Scientist: The surface this nanobody covers combines a helical stretch with neighbouring strands on a bacterial EthD domain-containing protein.

The target sequence is: MFPILKYQNLRETVFNITSIYQKKENYHFDFSYYLEVHMPKSISLLSKGKGYRGVSVERGIDLPDGQLDSSFVAVCNYYFDTPEDFLNAFLPHAGELQEDIKNYTNIVPINQVSSVEIFVSPGNK

The starting binder is: QLQLVESGGGLVQAGGSMRLSCAASRNAKFLGLGWHRQAPGKQRELVAKILLEKITYADSVKGRFTISRDNTKNTVYLQMNSLKVEDTAVYYCAALESLTFRMYWGQGTQVTVSS

Backbone model:
């Protein structure tokens, strides 16, 4: 209890703005374009924004036998000091970034704003 | 398809008041709602917005205009008081949809302030 309270008192809350690409019938997703073109552009634009803290991009893992069958093809998490800071960074570029989606997928992503309640860095390898 | 419909515009004398309304054509959730305006020959400019729960006004309208929302009716309002000739413009409603982060714009409503 006390170490967590001291940790919370020493750091401001961080927010996660998540874009989720759910599997659907007849989807396609070009990870090469997404990771090499779309996301570098998105990061270059949004990382200049006030309150930017980081980003992670996740690819769902599937096994051929179906014993591991991810529900999400991809997940992008942007971390900002506040949701307003993210929106202020994103909105000037929203049209460009959203029009680029068709270049890598036919999935319409859904978005969620979350308060980050616990975060432990995965560390360096 | 989501449409935003503005109403309440028209002609008003300087010093008067007017209330603009903007209603969404279907039930949707918005993390941002706002009003912009464009006078002839000028760039479109922000007037007022609600982003998440934070309200922002352009300096030129502070103290005279009030933005509000009624989530039960999916409607945003702009109360405009102490109107000036300089407030003459087409006023546009804007909404940012929570699920998709898509921005939607209304067709605009004319506000004309006569001296």
């Amino acid at each position: 209890m006390f170490p967590i309270l001291k940790y919370q008192n020493l750091r401001e809350t961080v927010f996660n703005i998540t874009s989720i690409y759910q599997k659907k019938e007849n989807y396609h997703f070009d990870f090469s374009y997404y990771l090499e073109v779309h996301m570098p552009k998105s990061i270059s634009l949004l990382s200049k924004g006030k309150g930017y803290r980081g980003v992670s991009v996740e690819r769902g893992i599937d096994l051929p036998d179906g014993q591991l069958d991810s529900s999400f093809v991809a997940v992008c998490n942007y971390y900002f000091d506040t949701p307003e800071d993210f929106l202020n960074a994103f909105l000037p570029h929203a049209g460009e970034l959203q029009e680029d989606i068709k270049n890598y997928t036919n999935i319409v992503p859904i978005n969620q704003v979350s308060s980050v309640e616990i975060f432990v860095s995965p560390g360096n390898k | 398809q989501l449409q935003l419909v503005e109403s309440g515009g028209g002609l008003v004398q300087a010093g008067g008041s007017m209330r603009l309304s903007c209603a969404a054509s279907r039930n949707a959730k918005f993390l941002g709602l706002g009003w912009h305006r464009q006078a002839p020959g000028k760039q479109r400019e922000l007037v007022a917005k609600i982003l998440l729960e934070k309200i922002t006004y352009a300096d030129s309208v502070k103290g005279r205009f009030t933005i509000s929302r009624d989530n039960t009716k999916n409607t945003v309002y702009l109360q405009m008081n102490s109107l000036k000739v300089e407030d003459t413009a087409v006023y546009y409603c804007a909404a940012l949809e929570s699920l998709t982060f898509r921005m939607y714009w209304g067709q605009g409503t004319q506000v004309t302030v006569s001296s």

Colleague: All the structures and binding outcomes here are computed, and none is measured. In the starting model, the binder's CDR1 and CDR2 loops meet the target around Leu87, while CDR3 spans from the target's helical Phe86, Phe90 and Leu91 to its strand at Asn111.

Scientist: How does changing the binder's arginine 102 to glutamine affect recognition of the target?

Colleague: Predicted recognition looks essentially the same. Either side chain at this CDR3 position only grazes the target's Gln98, so the positive charge seems to add little. The starting design remains the current lead.

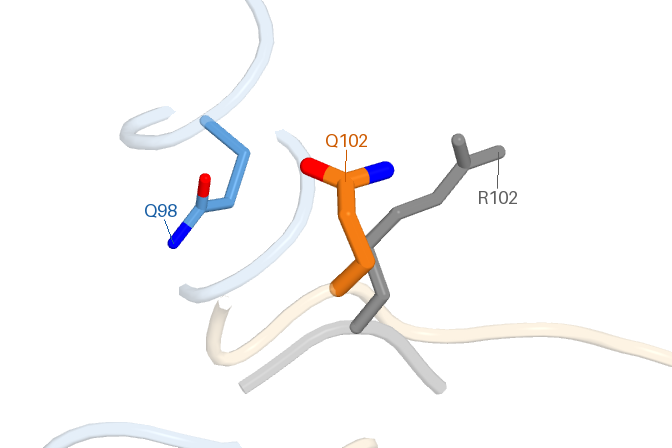
Arginine 102 to glutamine beside target Gln98, with the old side chain gray, the new one orange and the target blue. The close-ups each come from a single predicted structure, whose polar contacts are dashed; some don't hold up in repeat predictions, and the text doesn't count them.

Scientist: Would a variant with leucine 52 to isoleucine and methionine 103 to leucine bind less well than the current lead?

Colleague: No, it is predicted to bind better, and both substitutions carry forward. In CDR2, Ile52 rests against the target's Pro83, Glu84 and Leu87, as leucine does. In CDR3, Met103 only brushes target Leu91, whereas Leu103 settles against target Ala94. That added nonpolar contact may explain the gain, though the two substitutions arrive together.

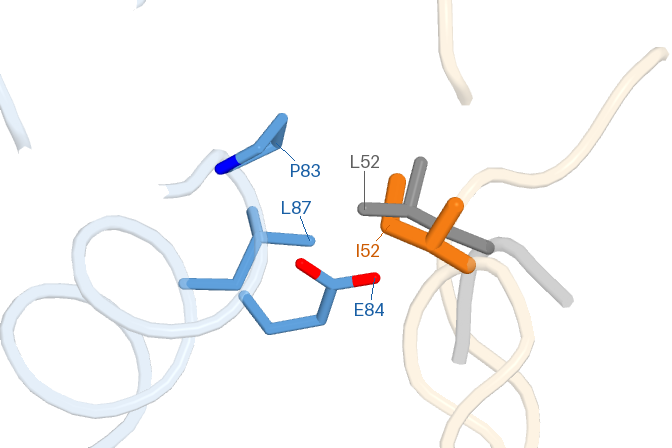
Leucine 52 to isoleucine, with target Pro83, Glu84 and Leu87.

Scientist: Would leucine 51 to asparagine compromise the binder's hold?

Colleague: Yes, severely, according to the prediction. Leu51 in CDR2 lies against the target's Leu87, Asn88 and Leu91, and with asparagine the binder has no reliable placement. A polar amide is probably a poor partner for those two leucines, since burying it costs hydrogen bonds to water.

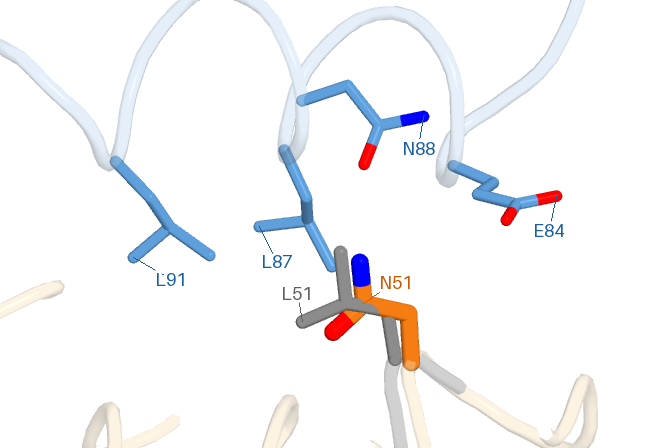
Leucine 51 to asparagine, with target Glu84, Leu87, Asn88 and Leu91.

Scientist: What happens to recognition with leucine 31 to histidine, glutamate 53 to arginine and phenylalanine 101 to leucine?

Colleague: It is predicted to stay much the same, so the current lead stands. His31 in CDR1 presses on the target's Leu87 and Val113, which leucine only skims. Binder position 53 hardly reaches target Glu84 with either charge. In CDR3, Leu101 keeps the target's Phe86, Phe90 and Asn111 but loses Ile17 and a backbone hydrogen bond to Gln98. Gains and losses may cancel.

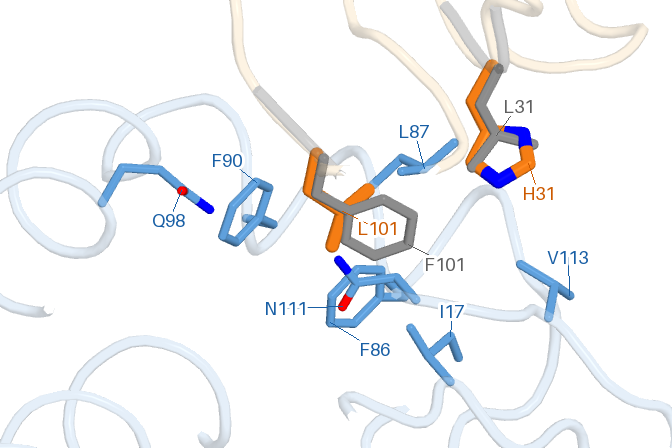
Phenylalanine 101 to leucine and leucine 31 to histidine, with target residues including Phe86, Leu87, Phe90 and Val113.

Scientist: Would phenylalanine 101 to leucine alone weaken binding?

Colleague: No, that variant is expected to bind about as well, and it is set aside. The binder's Leu101 again gives up target Ile17, but retains the other packing and the backbone bond to target Gln98. Leucine apparently covers the target's two phenylalanines adequately without an aromatic ring.

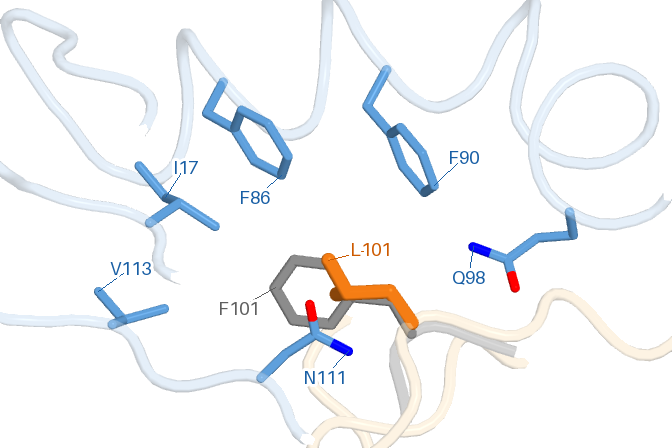
Phenylalanine 101 to leucine, with target residues including Ile17, Phe86, Phe90 and Gln98.

Scientist: Would isoleucine 52 to leucine with glutamate 53 to arginine loosen the hold?

Colleague: Unlikely; the modelled hold stays about the same, and the current lead stays too. Both isomers at binder position 52 cover the target's Pro83, Glu84 and Leu87. The binder's Arg53 could in principle pair with that glutamate, but it makes no lasting contact.

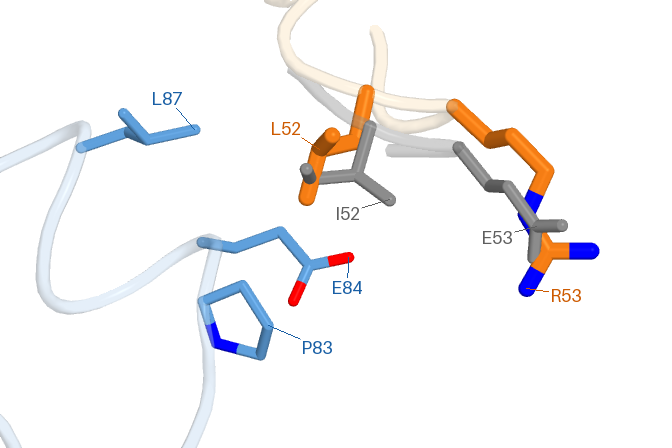
Isoleucine 52 to leucine and glutamate 53 to arginine, with target Pro83, Glu84 and Leu87.

Scientist: Could you help me understand the effect of isoleucine 52 to tryptophan, glutamate 53 to lysine and phenylalanine 101 to leucine?

Colleague: Predicted recognition improves, and all three enter the current lead. The binder's Trp52 keeps the target's Pro83, Glu84 and Leu87 and extends to Val113, while its Lys53 has no stable partner. Its Leu101 loses target Ile17 and the bond to Gln98. Elsewhere, binder Arg102 now leans on target Gln98, and binder Lys49 loses a hydrogen bond to target Asn88. The broad tryptophan ring may help by bridging helix and strand, but no variant isolates it.

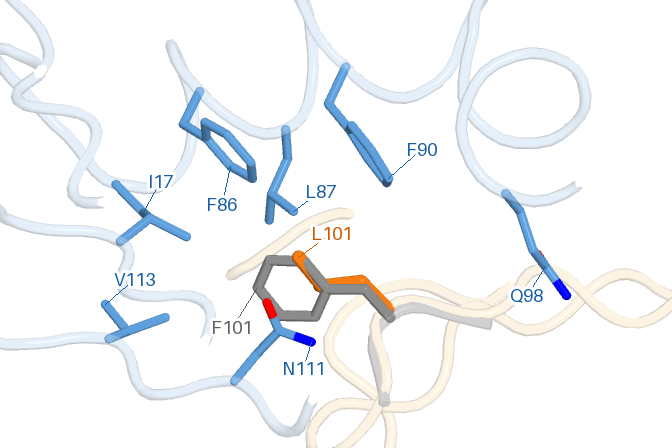
Phenylalanine 101 to leucine, with target residues including Ile17, Phe86, Phe90 and Asn111.

Scientist: Would a variant with serine 98 to tyrosine, threonine 100 to isoleucine and leucine 101 to isoleucine bind less well?

Colleague: Yes, far less well in the prediction. In CDR3, Tyr98 gains the target's Gln112 and Val113, including a hydrogen bond. Ile100 trades a backbone bond to target Asn111 for packing on Val108, and Ile101 loses target Phe86 while bonding to Gln98. The binder's Leu51, Trp52 and Arg102 also lose the target's Asn88, Leu87 and Gln98, respectively. The new contacts seem to come at the expense of the wider fit.

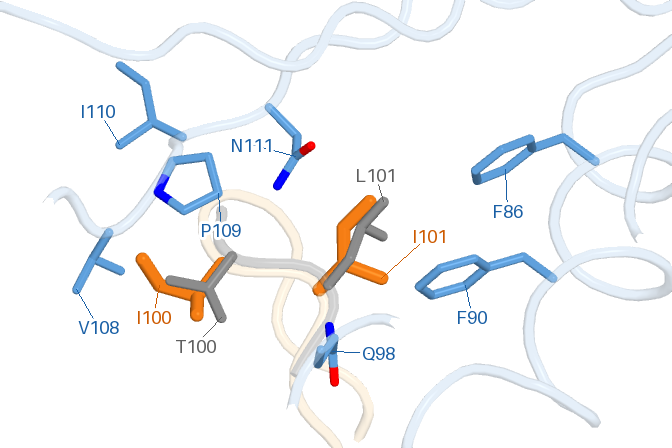
Leucine 101 to isoleucine and threonine 100 to isoleucine, with target residues including Phe86, Phe90, Val108 and Asn111.

Scientist: Would leucine 96 to tryptophan, leucine 101 to glutamine and arginine 102 to histidine compromise the hold?

Colleague: Yes, the predicted hold is far poorer, with no dependable bound arrangement. In the current lead, these CDR3 residues cover the target's Leu91, Phe86, Phe90, Asn111 and Gln98. Tryptophan may crowd the helix, and glutamine may be too polar for the phenylalanines, but their effects cannot be separated.

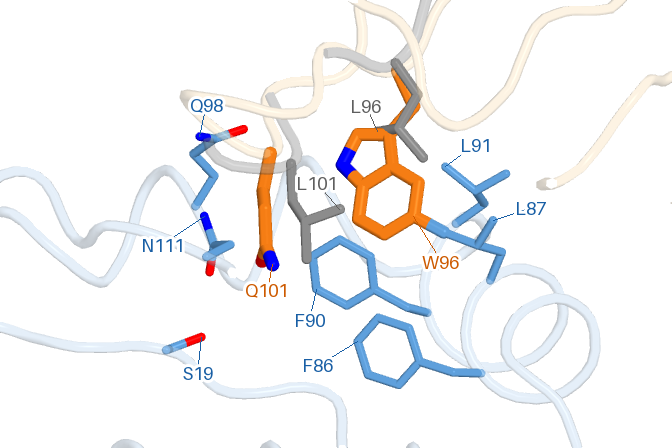
Leucine 101 to glutamine and leucine 96 to tryptophan, with target residues including Phe86, Phe90 and Leu91.

Scientist: How does recognition respond to leucine 96 to methionine, leucine 99 to glutamate and arginine 102 to leucine?

Colleague: It suffers in the model. The binder's Met96 touches target Phe90 as well as Leu91, and its Leu102 still meets target Gln98. Its Glu99 preserves the backbone bonds with target Asn111 but loses the packing on Ile110. Putting a charge beside that nonpolar residue is a plausible cause.

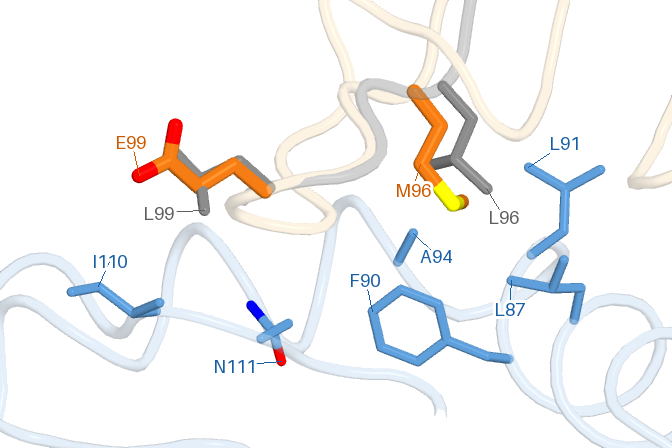
Leucine 99 to glutamate and leucine 96 to methionine, with target residues including Phe90, Leu91, Ile110 and Asn111.

Scientist: Would tryptophan 52 to leucine, lysine 53 to arginine and leucine 99 to arginine weaken binding?

Colleague: No, predicted binding is about level, so the current lead is kept. Binder Leu52 loses target Pro83 and Val113, binder Arg53 stays unengaged, and binder Leu101 gains a backbone bond to target Gln98. Tryptophan thus looks dispensable in this combination. The binder's Arg99 keeps both target Ile110 and the Asn111 bonds, perhaps because its long hydrocarbon stem stands in for leucine.

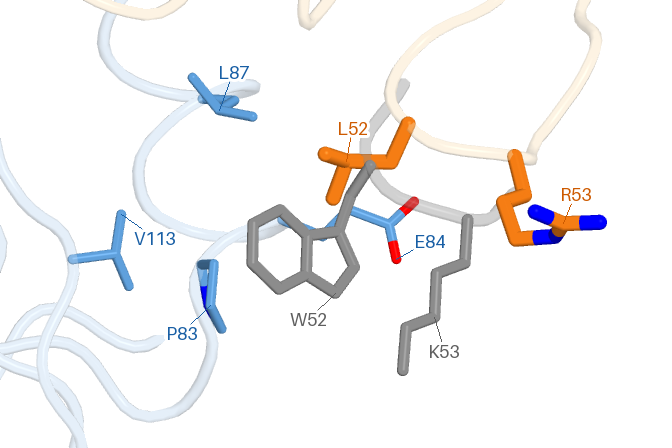
Tryptophan 52 to leucine and lysine 53 to arginine, with target Pro83, Glu84, Leu87 and Val113.

Scientist: Would leucine 96 to glycine, arginine 102 to phenylalanine and leucine 103 to phenylalanine loosen the hold?

Colleague: Yes, a large loss is predicted, and no convincing complex emerges. The binder's two leucines lie against target Leu91 in the current lead, and its arginine against Gln98. Glycine removes a side chain and adds flexibility, while two new rings may be hard to accommodate. Any of these could contribute.

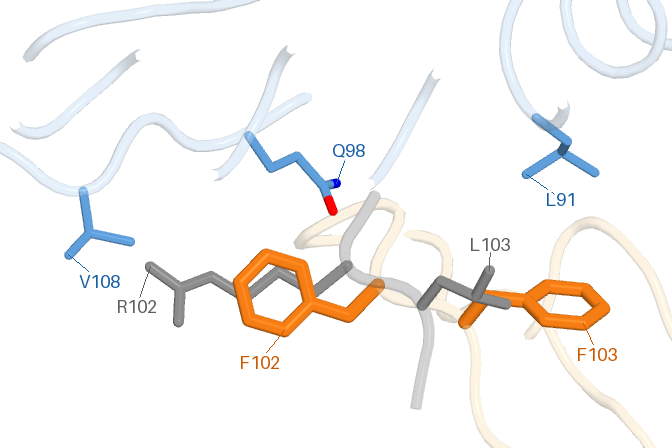
Leucine 103 to phenylalanine and arginine 102 to phenylalanine, with target Leu91, Gln98 and Val108.

Scientist: What does glycine 32 to valine do to recognition?

Colleague: Predicted recognition improves, and this variant becomes the current lead. Glycine at this CDR1 position makes no consistent contact, whereas valine reaches target Leu87, probably filling a gap with nonpolar surface. Nearby, binder Leu51 exchanges target Asn88 for Glu84, and binder Leu96 gains target Phe90.

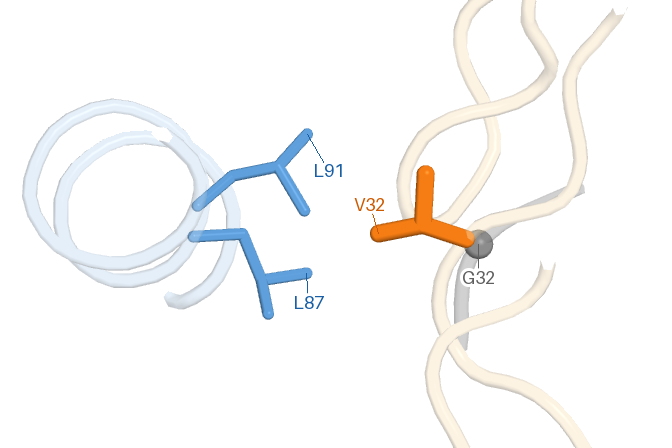
Glycine 32 to valine, with target Leu87 and Leu91.

Scientist: Would a variant with leucine 96 to tryptophan and leucine 101 to glutamate bind less well?

Colleague: Yes, it is predicted to bind far less well, and its position on the target is uncertain. Both binder leucines touch target Phe90, with Leu101 also against Phe86 and Asn111. Burying a carboxylate there is probably costly, and tryptophan's bulk may also interfere.

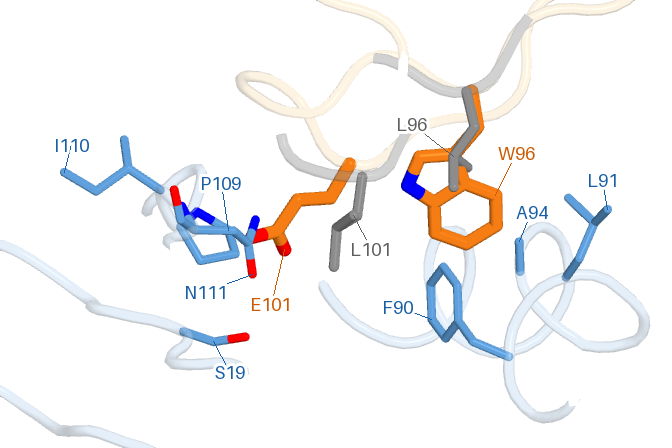
Leucine 101 to glutamate and leucine 96 to tryptophan, with target residues including Phe90, Leu91 and Asn111.

Scientist: Would leucine 51 to isoleucine compromise the hold?

Colleague: Yes, the computed hold weakens. Either binder residue sits against the target's Glu84 and Leu87, so the contacts do not explain the difference. Isoleucine branches closer to the backbone, which might fit less comfortably.

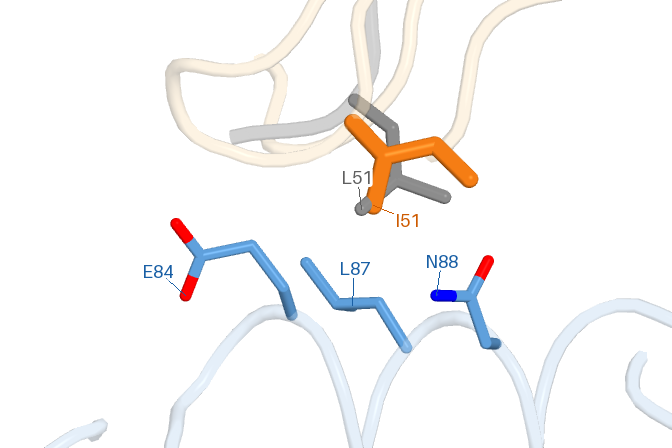
Leucine 51 to isoleucine, with target Glu84, Leu87 and Asn88.

Scientist: How do lysine 49 to threonine and leucine 101 to asparagine affect recognition?

Colleague: It suffers greatly in the prediction, leaving no trustworthy binding geometry. Lys49 in CDR2 only grazes target Asn88, while binder Leu101 nestles against the target's Phe86, Phe90 and Asn111. Polarity at 101 is the likelier cause, although every polar replacement there comes with other substitutions.

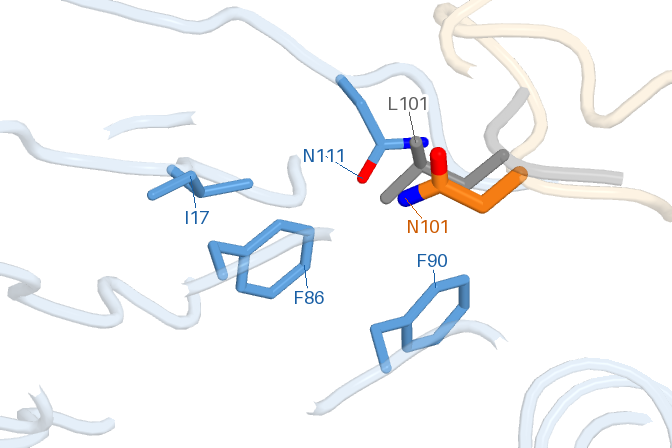
Leucine 101 to asparagine, with target Ile17, Phe86, Phe90 and Asn111.

Scientist: Would a variant with leucine 99 to asparagine, threonine 100 to leucine and leucine 103 to phenylalanine bind less well?

Colleague: Yes, predicted binding is much worse. The binder's Asn99 keeps its backbone bonds but loses target Ile110. Its Leu100 loses the backbone bond to target Asn111 and only skims the surface, and its Phe103 keeps target Leu91 but leaves Ala94. These losses along CDR3 may add up.

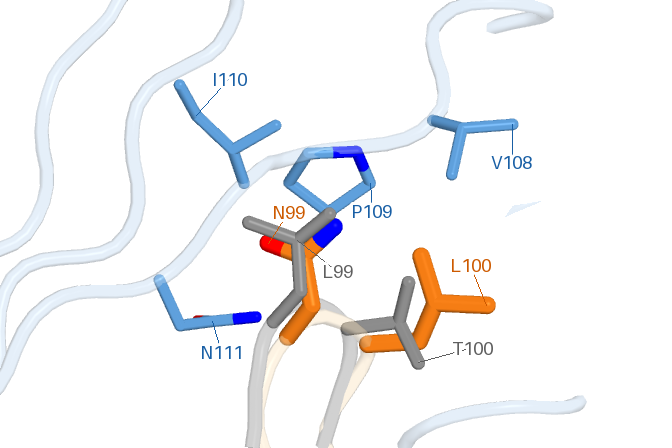
Leucine 99 to asparagine and threonine 100 to leucine, with target Val108, Pro109, Ile110 and Asn111.

Scientist: Which design ranks highest overall?

Colleague: The one carrying glycine 32 to valine, leucine 52 to tryptophan, glutamate 53 to lysine, phenylalanine 101 to leucine and methionine 103 to leucine. It is predicted to bind far better than the start, with a confidently modelled interface.

Its sequence is: QLQLVESGGGLVQAGGSMRLSCAASRNAKFLVLGWHRQAPGKQRELVAKILWKKITYADSVKGRFTISRDNTKNTVYLQMNSLKVEDTAVYYCAALESLTLRLYWGQGTQVTVSS

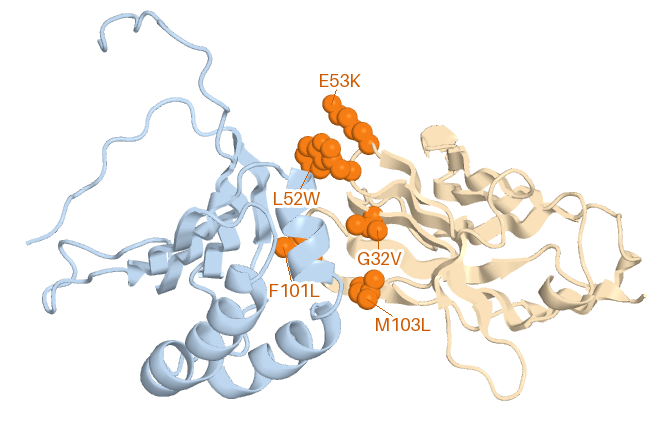
The final complex, with the target pale blue, the binder pale orange and side chains that differ from the start as orange spheres.

Scientist: So what does this target want from a binder?

Colleague: The predictions favor well-fitted nonpolar side chains over its helical surface. Around target Leu87, that means valine at binder position 32, leucine specifically at 51, and tryptophan, leucine or isoleucine at 52. The target's Phe86 and Phe90 suit leucine or phenylalanine at binder position 101, while binder leucines at 96 and 103 cover its Phe90, Leu91 and Ala94. Along the strand, the favored designs keep backbone hydrogen bonds from binder positions 99 and 100 to target Asn111, with threonine at 100 and leucine or arginine at 99 lying against target Ile110.

Binder position 53 tolerates either charge, and 102 accepts glutamine. The predictions argue against asparagine or isoleucine at 51. Less certainly, because the substitutions come in groups, they also disfavor polar residues at 101, tryptophan or glycine at 96, glutamate or asparagine at 99, larger nonpolar residues at 100 and phenylalanine at 103.